Nanobody recognition of the methyltransferase UbiE

The target is the ubiquinone/menaquinone biosynthesis C-methylase UbiE from Thermomonosporaceae, possibly a single domain of it: MTAKATYTHGHHESVLSAHQWRTVENSAAYLIEHLRPGLSVLDVGCGPGTITAGFAGRVAPGRVVAADSAEAVLEEARRNTASLDNVEVAVADVHALDFADGAFDIVHAHQVLQHIGDPVHALREMRRVTRPGGLVAVREADFGTMIWYPEPPGMDAWLPVYYRVARGNGGEPDAGRRLVSWARAAGFTDVTASASAWCYATPEEREWWSESWGGRLIRSSVADHAVAGGHATREELQRIYEAWKEWAAAEDGWYSVTHGEIIARV

The starting binder is a 116-residue nanobody: QVQLQESGGGLVQAGGSLRLSCVASGRISDDDFMVWFRQAPGKERKFVAAIKRTNTYYAESVKGRFTISRDNAKNTVHLQMNSLKPEDTAVYYCHSYKLSSGVDYWGKGTQVTVSS

Predicted complex (target, then binder):
């Protein structure tokens, strides 16, 4: 069971905790059949390295580079991968990857392109560092697919607020549906698409998910950006948070978000 | 720069043995991975075996039949190939990389042919 968070919110403790639950099984299942011993992998935007660790085990002794732009996140990635012989942790910017052309068999990103202003350029960089015949693998959320039940009054207002903040910061919350288009614009012609969902239904999952988003709306930079930008008042954000708590307390609560996935061959 | 030279390939009957060697003409550290790959015509290159320090790694298809070893004094890595099967027929490549720098080297390969 895993959750998703966005980098438009900074690296608040709840965001770091969400990244630590991600595994290859729940976040990169679409890629598993392509992970073979001896392949090299670049994991861009690796977060705390939990998905990276799963790649490392599957491609050993192939090298894996866990890359992220945030140094604080990389400290956790180093701890989570310290026992793995084939993992290197590196600072990297997806817009300008400091690796040679064709350096990797597989280049992977999870929940990265939705946060940046030029996802096509990022895909060109990922393409460049992937060997001819290698794979670029990307999975992104699509916030427009978020659905939940029951529907406490006022909870639905959270999405319009988030869209305005995220897009105002240059991100695209509906990235999942755009991945094929972005890959074609980046020069890929061999693209396989799929989709999968995360689901939150157990009491622990509902509580965690409501604090990740509902709590974020009142206590993080998302809250500040929403108020400063005129997208909501503090009172409106508090009401949305209360609606999230009501949903989380419902014994029949259920929430899903679909992610778009591509495997693009160079 | 490092150059890798494979030797020891040839024609052998199924059930036979061969010993491949890879000599490095340059600075190779115990902390570098030394890897054997193989490639049949028209197929992708596949991992066979690797060594780093004292840790060894084997593809499932060769486990128990192949043994990788290192002779640091001669800057050489060996692949002992026993109980050879026709599906082991391929060009065998020696490969080295430094984890910390990402720099890698490939040999030119040596042909192994296993007749049935």
């Amino acid at each position: 069971m895993t959750a998703k968070a966005t980098y438009t919110h900074g690296h608040h403790e709840s965001v770091l905790s969400a990244h630590q639950w991600r595994t290859v099984e729940n976040s990169a299942a679409y890629l598993i059949e392509h992970l073979r011993p001896g392949l090299s992998v670049l994991d861009v935007g690796c977060g705390p390295g939990t998905i990276t660790a799963g790649f490392a085990g599957r491609v050993a002794p192939g090298r894996v580079v866990a890359a992220d732009s945030a140094e604080a996140v990389l400290e956790e990635a180093r701890r989570n991968t310290a026992s793995l012989d084939n993992v290197e942790v590196a600072v990297a910017d997806v817009h300008a990857l400091d690796f040679a052309d064709g350096a990797f068999d597989i280049v992977h990103a999870h929940q990265v392109l939705q946060h940046i202003g030029d996802p096509v350029h990022a895909l060109r960089e990922m393409r460049r560092v992937t060997r001819p015949g290698g794979l670029v693998a990307v999975r992104e959320a699509d916030f427009g697919t978020m659905i939940w039940y029951p529907e406490p009054p006022g909870m639905d207002a959270w999405l319009p607020v988030y869209y305005r903040v995220a897009r105002g910061n240059g991100g695209e919350p509906d990235a999942g549906r755009r991945l094929v288009s972005w890959a074609r614009a980046a020069g890929f012609t061999d693209v396989t698409a799929s989709a999968s969902a995360w689901c939150y239904a157990t009491p622990e999952e509902r509580e965690w998910w409501s604090e990740s988003w509902g709590g974020r709306l009142i206590r993080s930079s998302v809250a500040d950006h929403a108020v400063a930008g005129g997208h909501a008042t503090r009172e409106e954000l508090q009401r949305i948070y209360e609606a999230w708590k009501e949903w989380a307390a419902a014994e029949d609560g259920w929430y899903s978000v679909t992610h778009g996935e591509i495997i693009a061959r160079v | 720069q490092v150059q890798l030279q494979e030797s020891g390939g040839g024609l052998v009957q199924a059930g036979g043995s061969l010993r491949l060697s890879c000599v490095a003409s340059g600075r190779i550290s115990d902390d570098d991975f030394m890897v054997w790959f193989r490639q049949a015509p028209g197929k992708e290159r596949k991992f066979v075996a690797a060594i780093k320090r004292t840790n060894t790694y084997y593809a499932e298809s060769v486990k128990g039949r192949f043994t990788i070893s290192r002779d640091n004094a001669k800057n050489t890595v060996h692949l002992q190939m026993n109980s050879l099967k026709p599906e082991d027929t391929a060009v065998y490549y020696c490969h080295s990389y430094k984890l910390s720098s990402g720099v890698d080297y490939w040999g030119k390969g040596t042909q192994v042919t296993v007749s049935s």

The site comprises target loop residues P37, G38, A60 to R63, D85 and N86, together with the strand V87 to V89. Initially, the binder's framework residues F37 and F47 cover target G38, while its CDR1 and CDR2 gather around P61 and D85. Its CDR3 reaches R63 and the strand. Residues are numbered sequentially along each chain, not by an antibody scheme.

All structures, and all verdicts on whether a mutation helps or hurts binding, come from computation rather than measurement. Each round starts from the best design so far and is compared with it.

1. S101H, in CDR3, gives a predicted gain. The serine only grazes target E88, and so does the histidine, so the contacts do not explain the improvement. H101 is carried forward.

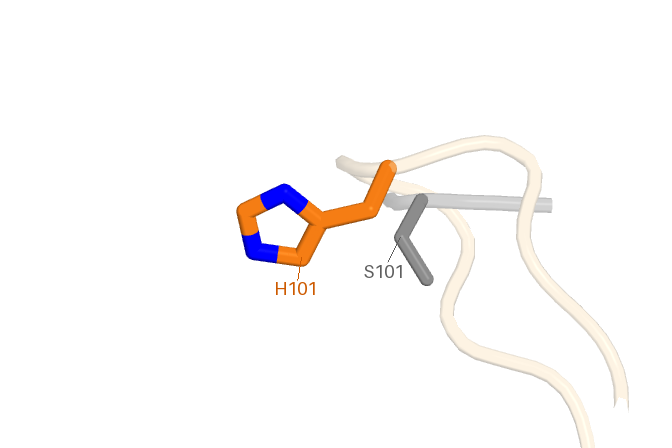
S101H, with no target residue near enough to draw; close-ups show old side chains in gray, new ones in orange and target residues in blue. Each close-up shows one of several predicted models, with close polar atoms joined by dashes; the text follows the consensus of the predictions, so the two can differ.

2. Y57R, in CDR2, is predicted to destabilize the complex greatly. The tyrosine lies against target P61, whereas the arginine variant has no reliable docked arrangement. Aromatic rings stack well on proline, and a flexible, charged side chain is probably a poor substitute, even with the acidic target D85 nearby. Y57 stays.

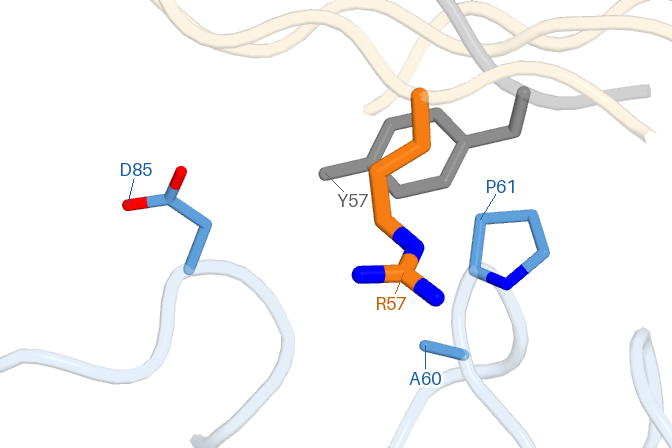
Y57R with target A60, P61 and D85.

3. F33P, in CDR1, brings a large predicted loss. The phenylalanine rests on target P61, D85 and N86; with proline, the binder cannot be placed with confidence. Proline has little reach and restricts the backbone, and either property could disturb this part of the interface. The mutation is dropped.

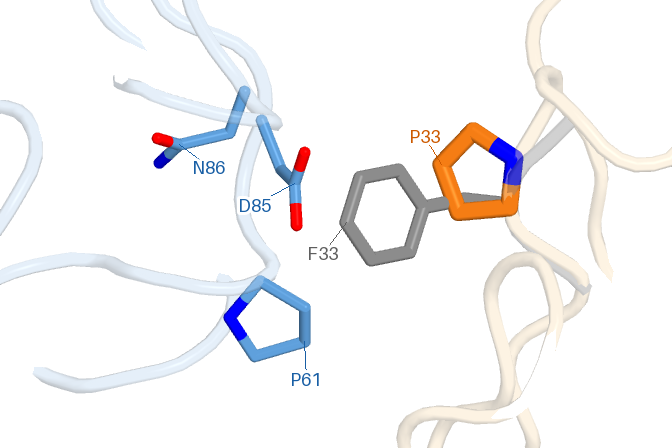
F33P laid onto the earlier design's pose, with target P61, D85 and N86.

4. F33Y+Y57L, spanning CDR1 and CDR2, is expected to be a much weaker binder. Both original rings touch target P61, and no dependable complex emerges once one gains a hydroxyl and the other becomes a branched aliphatic chain. This round cannot apportion the damage, and neither mutation is kept.

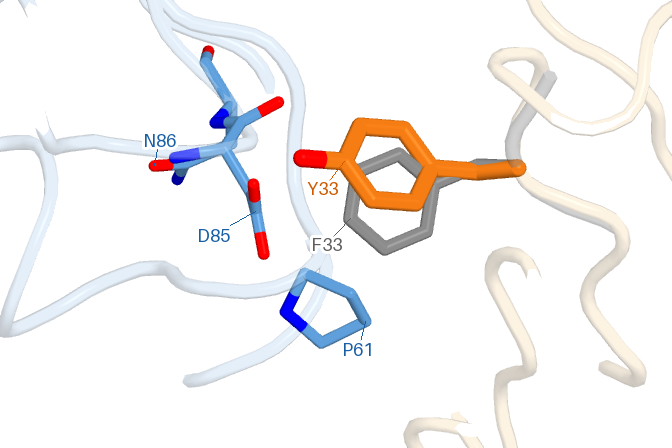
F33Y laid onto the earlier design's pose, with target P61, D85 and N86.

5. Y97S+L99F, both in CDR3, is predicted to be very harmful. Y97 hydrogen-bonds to the backbone of target P61 and leans on R63, while L99 fits against N86, V87 and E88. The variant's position on the target is uncertain. Serine may be too short for the first role, or phenylalanine too bulky for the second. Both mutations are discarded.

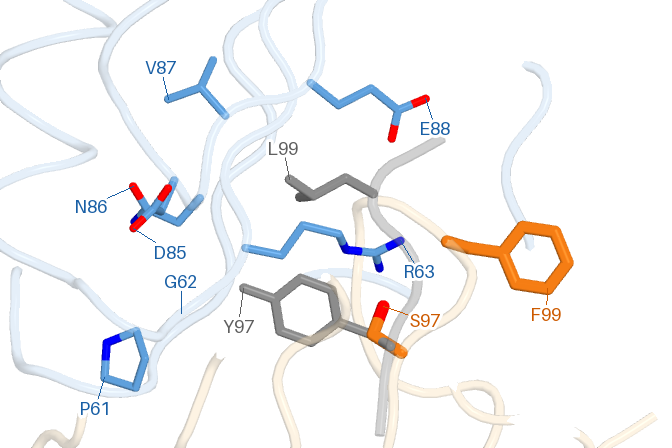
Y97S+L99F laid onto the earlier design's pose, with target P61 to R63 and D85 to E88.

6. K52S+Y57F, both in CDR2, produces a large predicted loss. K52 lies along target D85 and hydrogen-bonds to its backbone, and Y57 covers P61. No convincing binding mode remains. The pair removes a long, positive side chain and a hydroxyl near the aspartate, and either could matter. K52 and Y57 are retained.

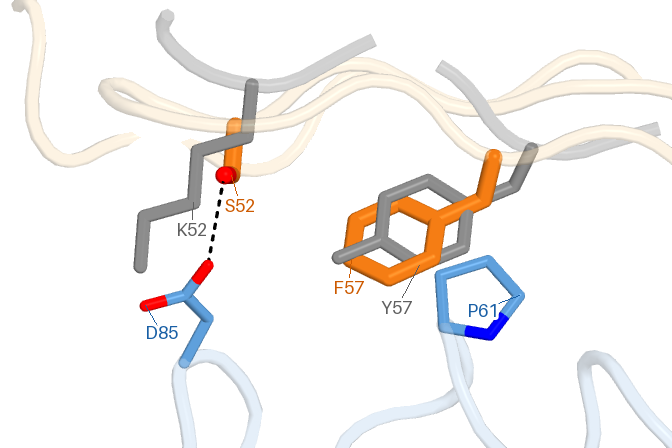
K52S+Y57F with target P61 and D85.

7. F33Y, now alone, is expected to weaken binding severely. The phenylalanine's contacts with target P61, D85 and N86 give way to an unresolved pose. Since only a hydroxyl is added, the likely inference is that the space is too tight for it or offers it no partner. This mutation could account for round 4 by itself, leaving the effect of Y57L unknown. It is set aside.

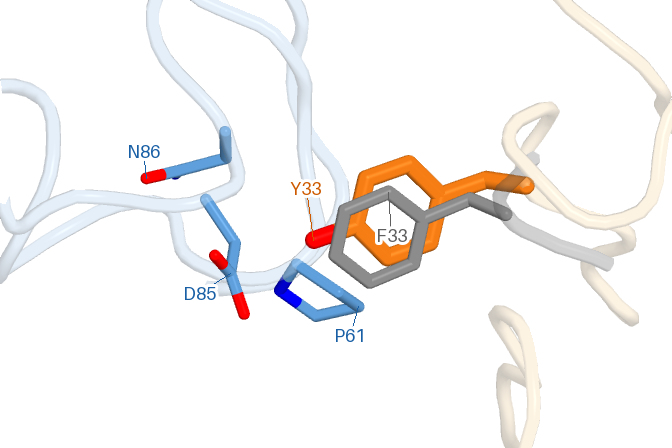
F33Y with target P61, D85 and N86.

8. S100Y, in CDR3, yields a large predicted gain. The serine merely brushes target E88. The tyrosine lies against E88 and hydrogen-bonds to the backbone of V89, while its own backbone bonds to E88. A long ring with a polar tip seems well suited to this strand, covering one residue and reaching the main chain of the next. Nearby, binder D104 gains a salt bridge with target R63, and binder G102 loses its backbone hydrogen bond to that arginine. Y100 joins H101 in the best design so far.

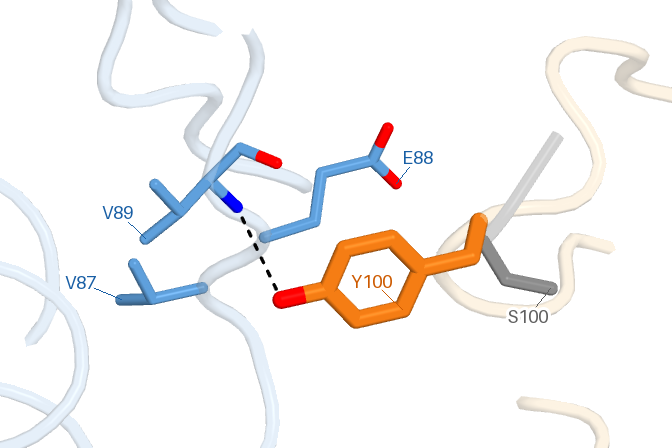
S100Y with target V87, E88 and V89.

9. K52N+K98R, in CDR2 and CDR3 respectively, is predicted to be harmless but no improvement. Asparagine replaces the lysine's packing and its bond to the backbone of target D85 with another hydrogen bond to that residue. Position 98 stays at the fringe of target E88. A positive charge at 52 therefore appears dispensable here, provided that a polar contact remains. Neither mutation is adopted.

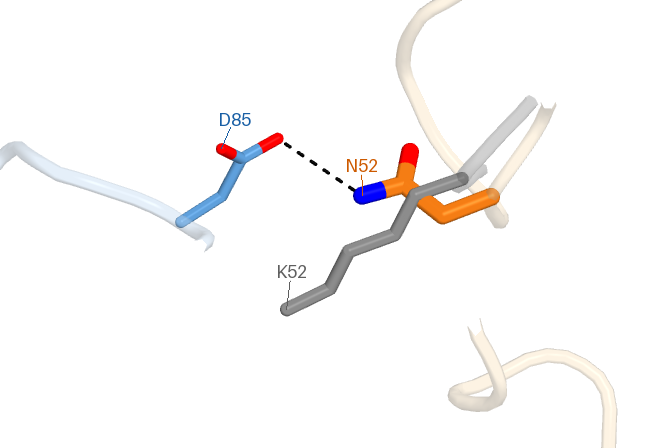
K52N with target D85.

10. D104N, in CDR3, is predicted to destabilize the complex. The aspartate forms a salt bridge with target R63, which the asparagine scarcely contacts. As the two side chains are nearly the same size, the lost charge is the probable cause. D104 stays.

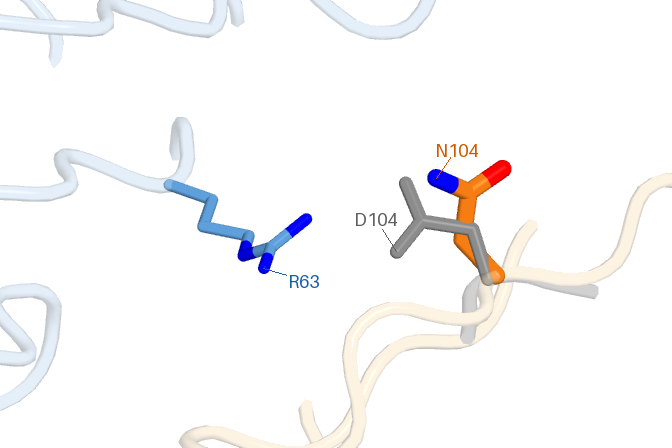
D104N with target R63.

11. G102A, in CDR3, leaves predicted binding essentially unchanged. The glycine has only a marginal contact with target R63, and the alanine has no persistent contact at all. Meanwhile, binder Y97 gains a hydrogen bond to the backbone of R63, and the backbone of binder H101 also bonds to that residue. The loop seems to accommodate the methyl group without net benefit, and G102 is kept.

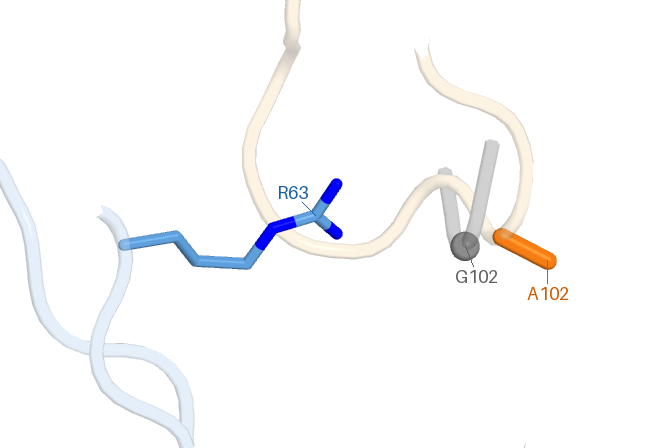
G102A with target R63.

12. Y100F is expected to make a far weaker binder. The tyrosine engages target E88 and V89, but the phenylalanine variant settles into no trustworthy pose. The missing hydroxyl is the group that bonds to the V89 backbone. Yet serine at this position allowed docking without that bond, so a large, wholly nonpolar ring may also be a liability on this polar surface. Y100 remains.

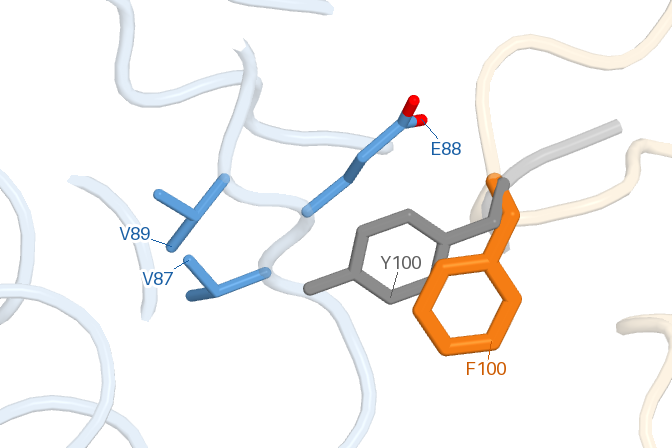
Y100F with target V87, E88 and V89.

13. F33Y+L99I, in CDR1 and CDR3, is predicted to be strongly harmful. Beforehand, F33 contacts target P61, D85 and N86, and L99 contacts R63 and N86 to E88; afterward, the docking is unreliable. F33Y was damaging alone, so little can be inferred about isoleucine at 99. Both are dropped.

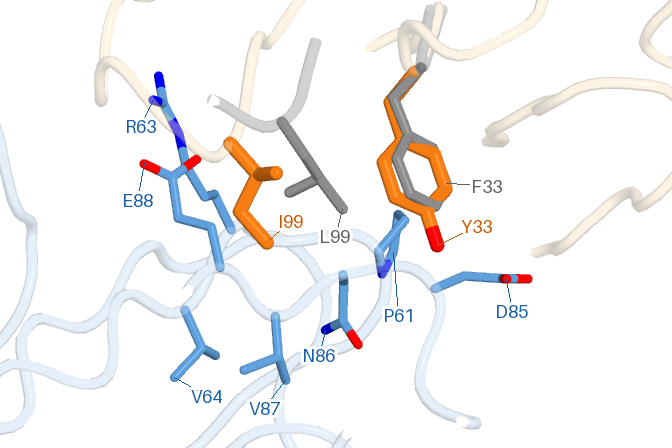
F33Y+L99I laid onto the earlier design's pose, with target P61, R63, V64 and D85 to E88.

14. F33M+V35I, both in CDR1, is predicted to stabilize the complex. Methionine keeps the contact with target P61 but gives up those with D85 and N86. Isoleucine, one carbon larger than valine, turns a glancing contact with P61 into real packing. The two nonpolar chains may fit around the proline more closely, although neither can be credited separately. The improvement comes despite the loss of the salt bridge between binder D104 and target R63. Both mutations are carried forward.

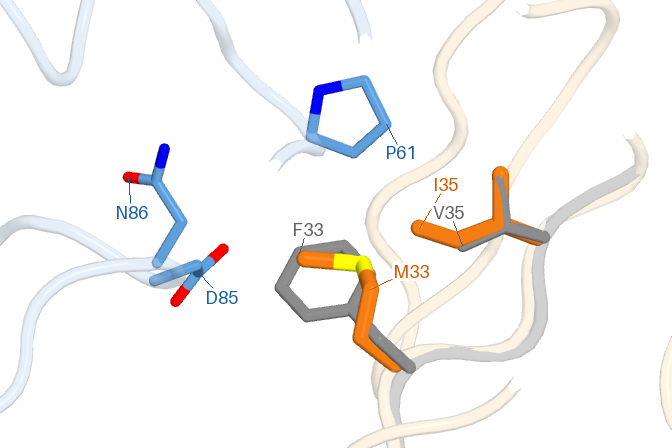
F33M+V35I with target P61, D85 and N86.

15. M33F+Y100S, restoring the starting residues at these CDR1 and CDR3 positions, gives a predicted loss. Phenylalanine again reaches target D85 and N86 as well as P61, and the salt bridge from binder D104 to R63 returns. However, serine makes no lasting contact with the target strand, and binder Y57 no longer rests on P61. Round 8 suggests that removing Y100 is costly, though M33F may contribute. Neither reversion is kept.

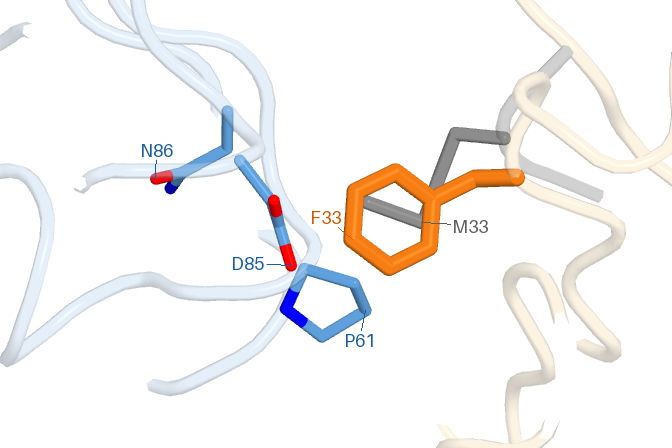
M33F with target P61, D85 and N86.

16. Y57D+Y100R, in CDR2 and CDR3, is expected to bind far more weakly. Y57 covers target P61 and hydrogen-bonds to D85, while Y100 holds E88 and V89. With both rings gone, no credible complex is found. Aspartate could be repelled by D85, and arginine, although opposite in charge to E88, may not reproduce the tyrosine's fit. Both tyrosines stay.

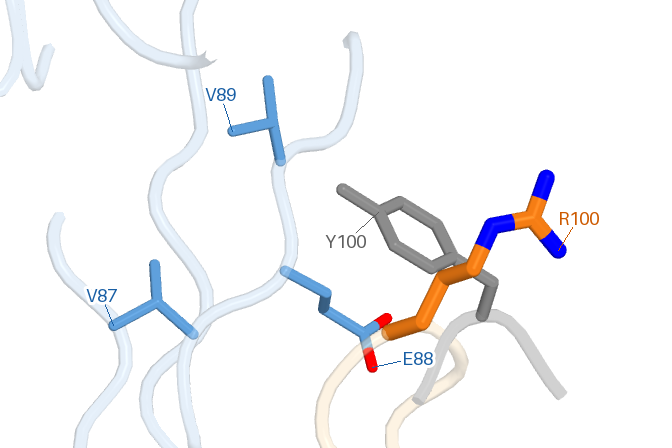
Y100R laid onto the earlier design's pose, with target V87, E88 and V89.

17. Y97G, in CDR3, causes a large predicted loss. The tyrosine hydrogen-bonds to the backbone of target P61 and lies across G62 and R63. The glycine variant lacks a well-defined pose, plausibly because it removes those contacts and loosens the loop. Y97 is retained.

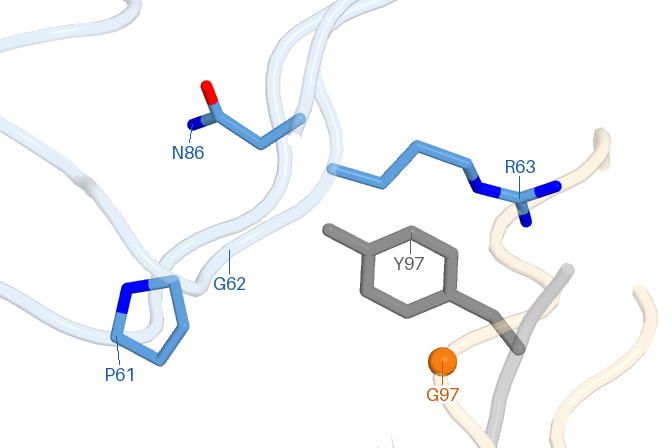
Y97G laid onto the earlier design's pose, with target P61, G62, R63 and N86.

The best design overall is that of round 14, carrying F33M+V35I+S100Y+S101H. It has a confidently modelled interface and is predicted to bind far more strongly than the starting nanobody.

Its sequence is: QVQLQESGGGLVQAGGSLRLSCVASGRISDDDMMIWFRQAPGKERKFVAAIKRTNTYYAESVKGRFTISRDNAKNTVHLQMNSLKPEDTAVYYCHSYKLYHGVDYWGKGTQVTVSS

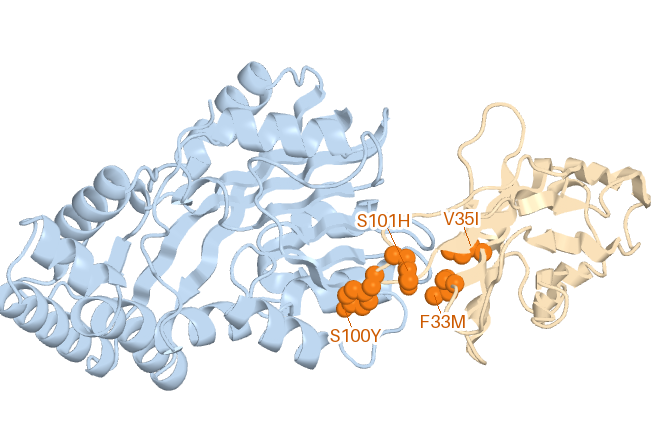
The whole final complex, with the target in pale blue, the binder in pale orange and side chains that differ from the start as orange spheres.

The predictions favor a binder that surrounds target P61 with nonpolar surfaces, supplied here by M33, I35, F47, A50 and Y57. Framework F37 and F47 extend this cover over the target's P37–G38 loop. Target D85 is met by polar partners: hydrogen bonds from binder K52, N55 and Y57, and a salt bridge from R53.

In CDR3, the predictions favor tyrosines at 97 and 100, each combining ring packing with a hydrogen bond to the target backbone, at P61 and V89 respectively. Between them, L99 fits against target R63 and N86 to E88. Histidine is preferred to serine at 101 for no evident reason. Aspartate is preferred to asparagine at 104, although its salt bridge is absent from the final model.

The substitutions to avoid, on these predictions, are proline or tyrosine at 33, arginine at 57, glycine at 97, and phenylalanine or a return to serine at 100. Other replacements at 57 and those at 99 fared badly only in combinations, so their individual effects remain open. Binder positions 52, 98 and 102 appear to allow modest changes.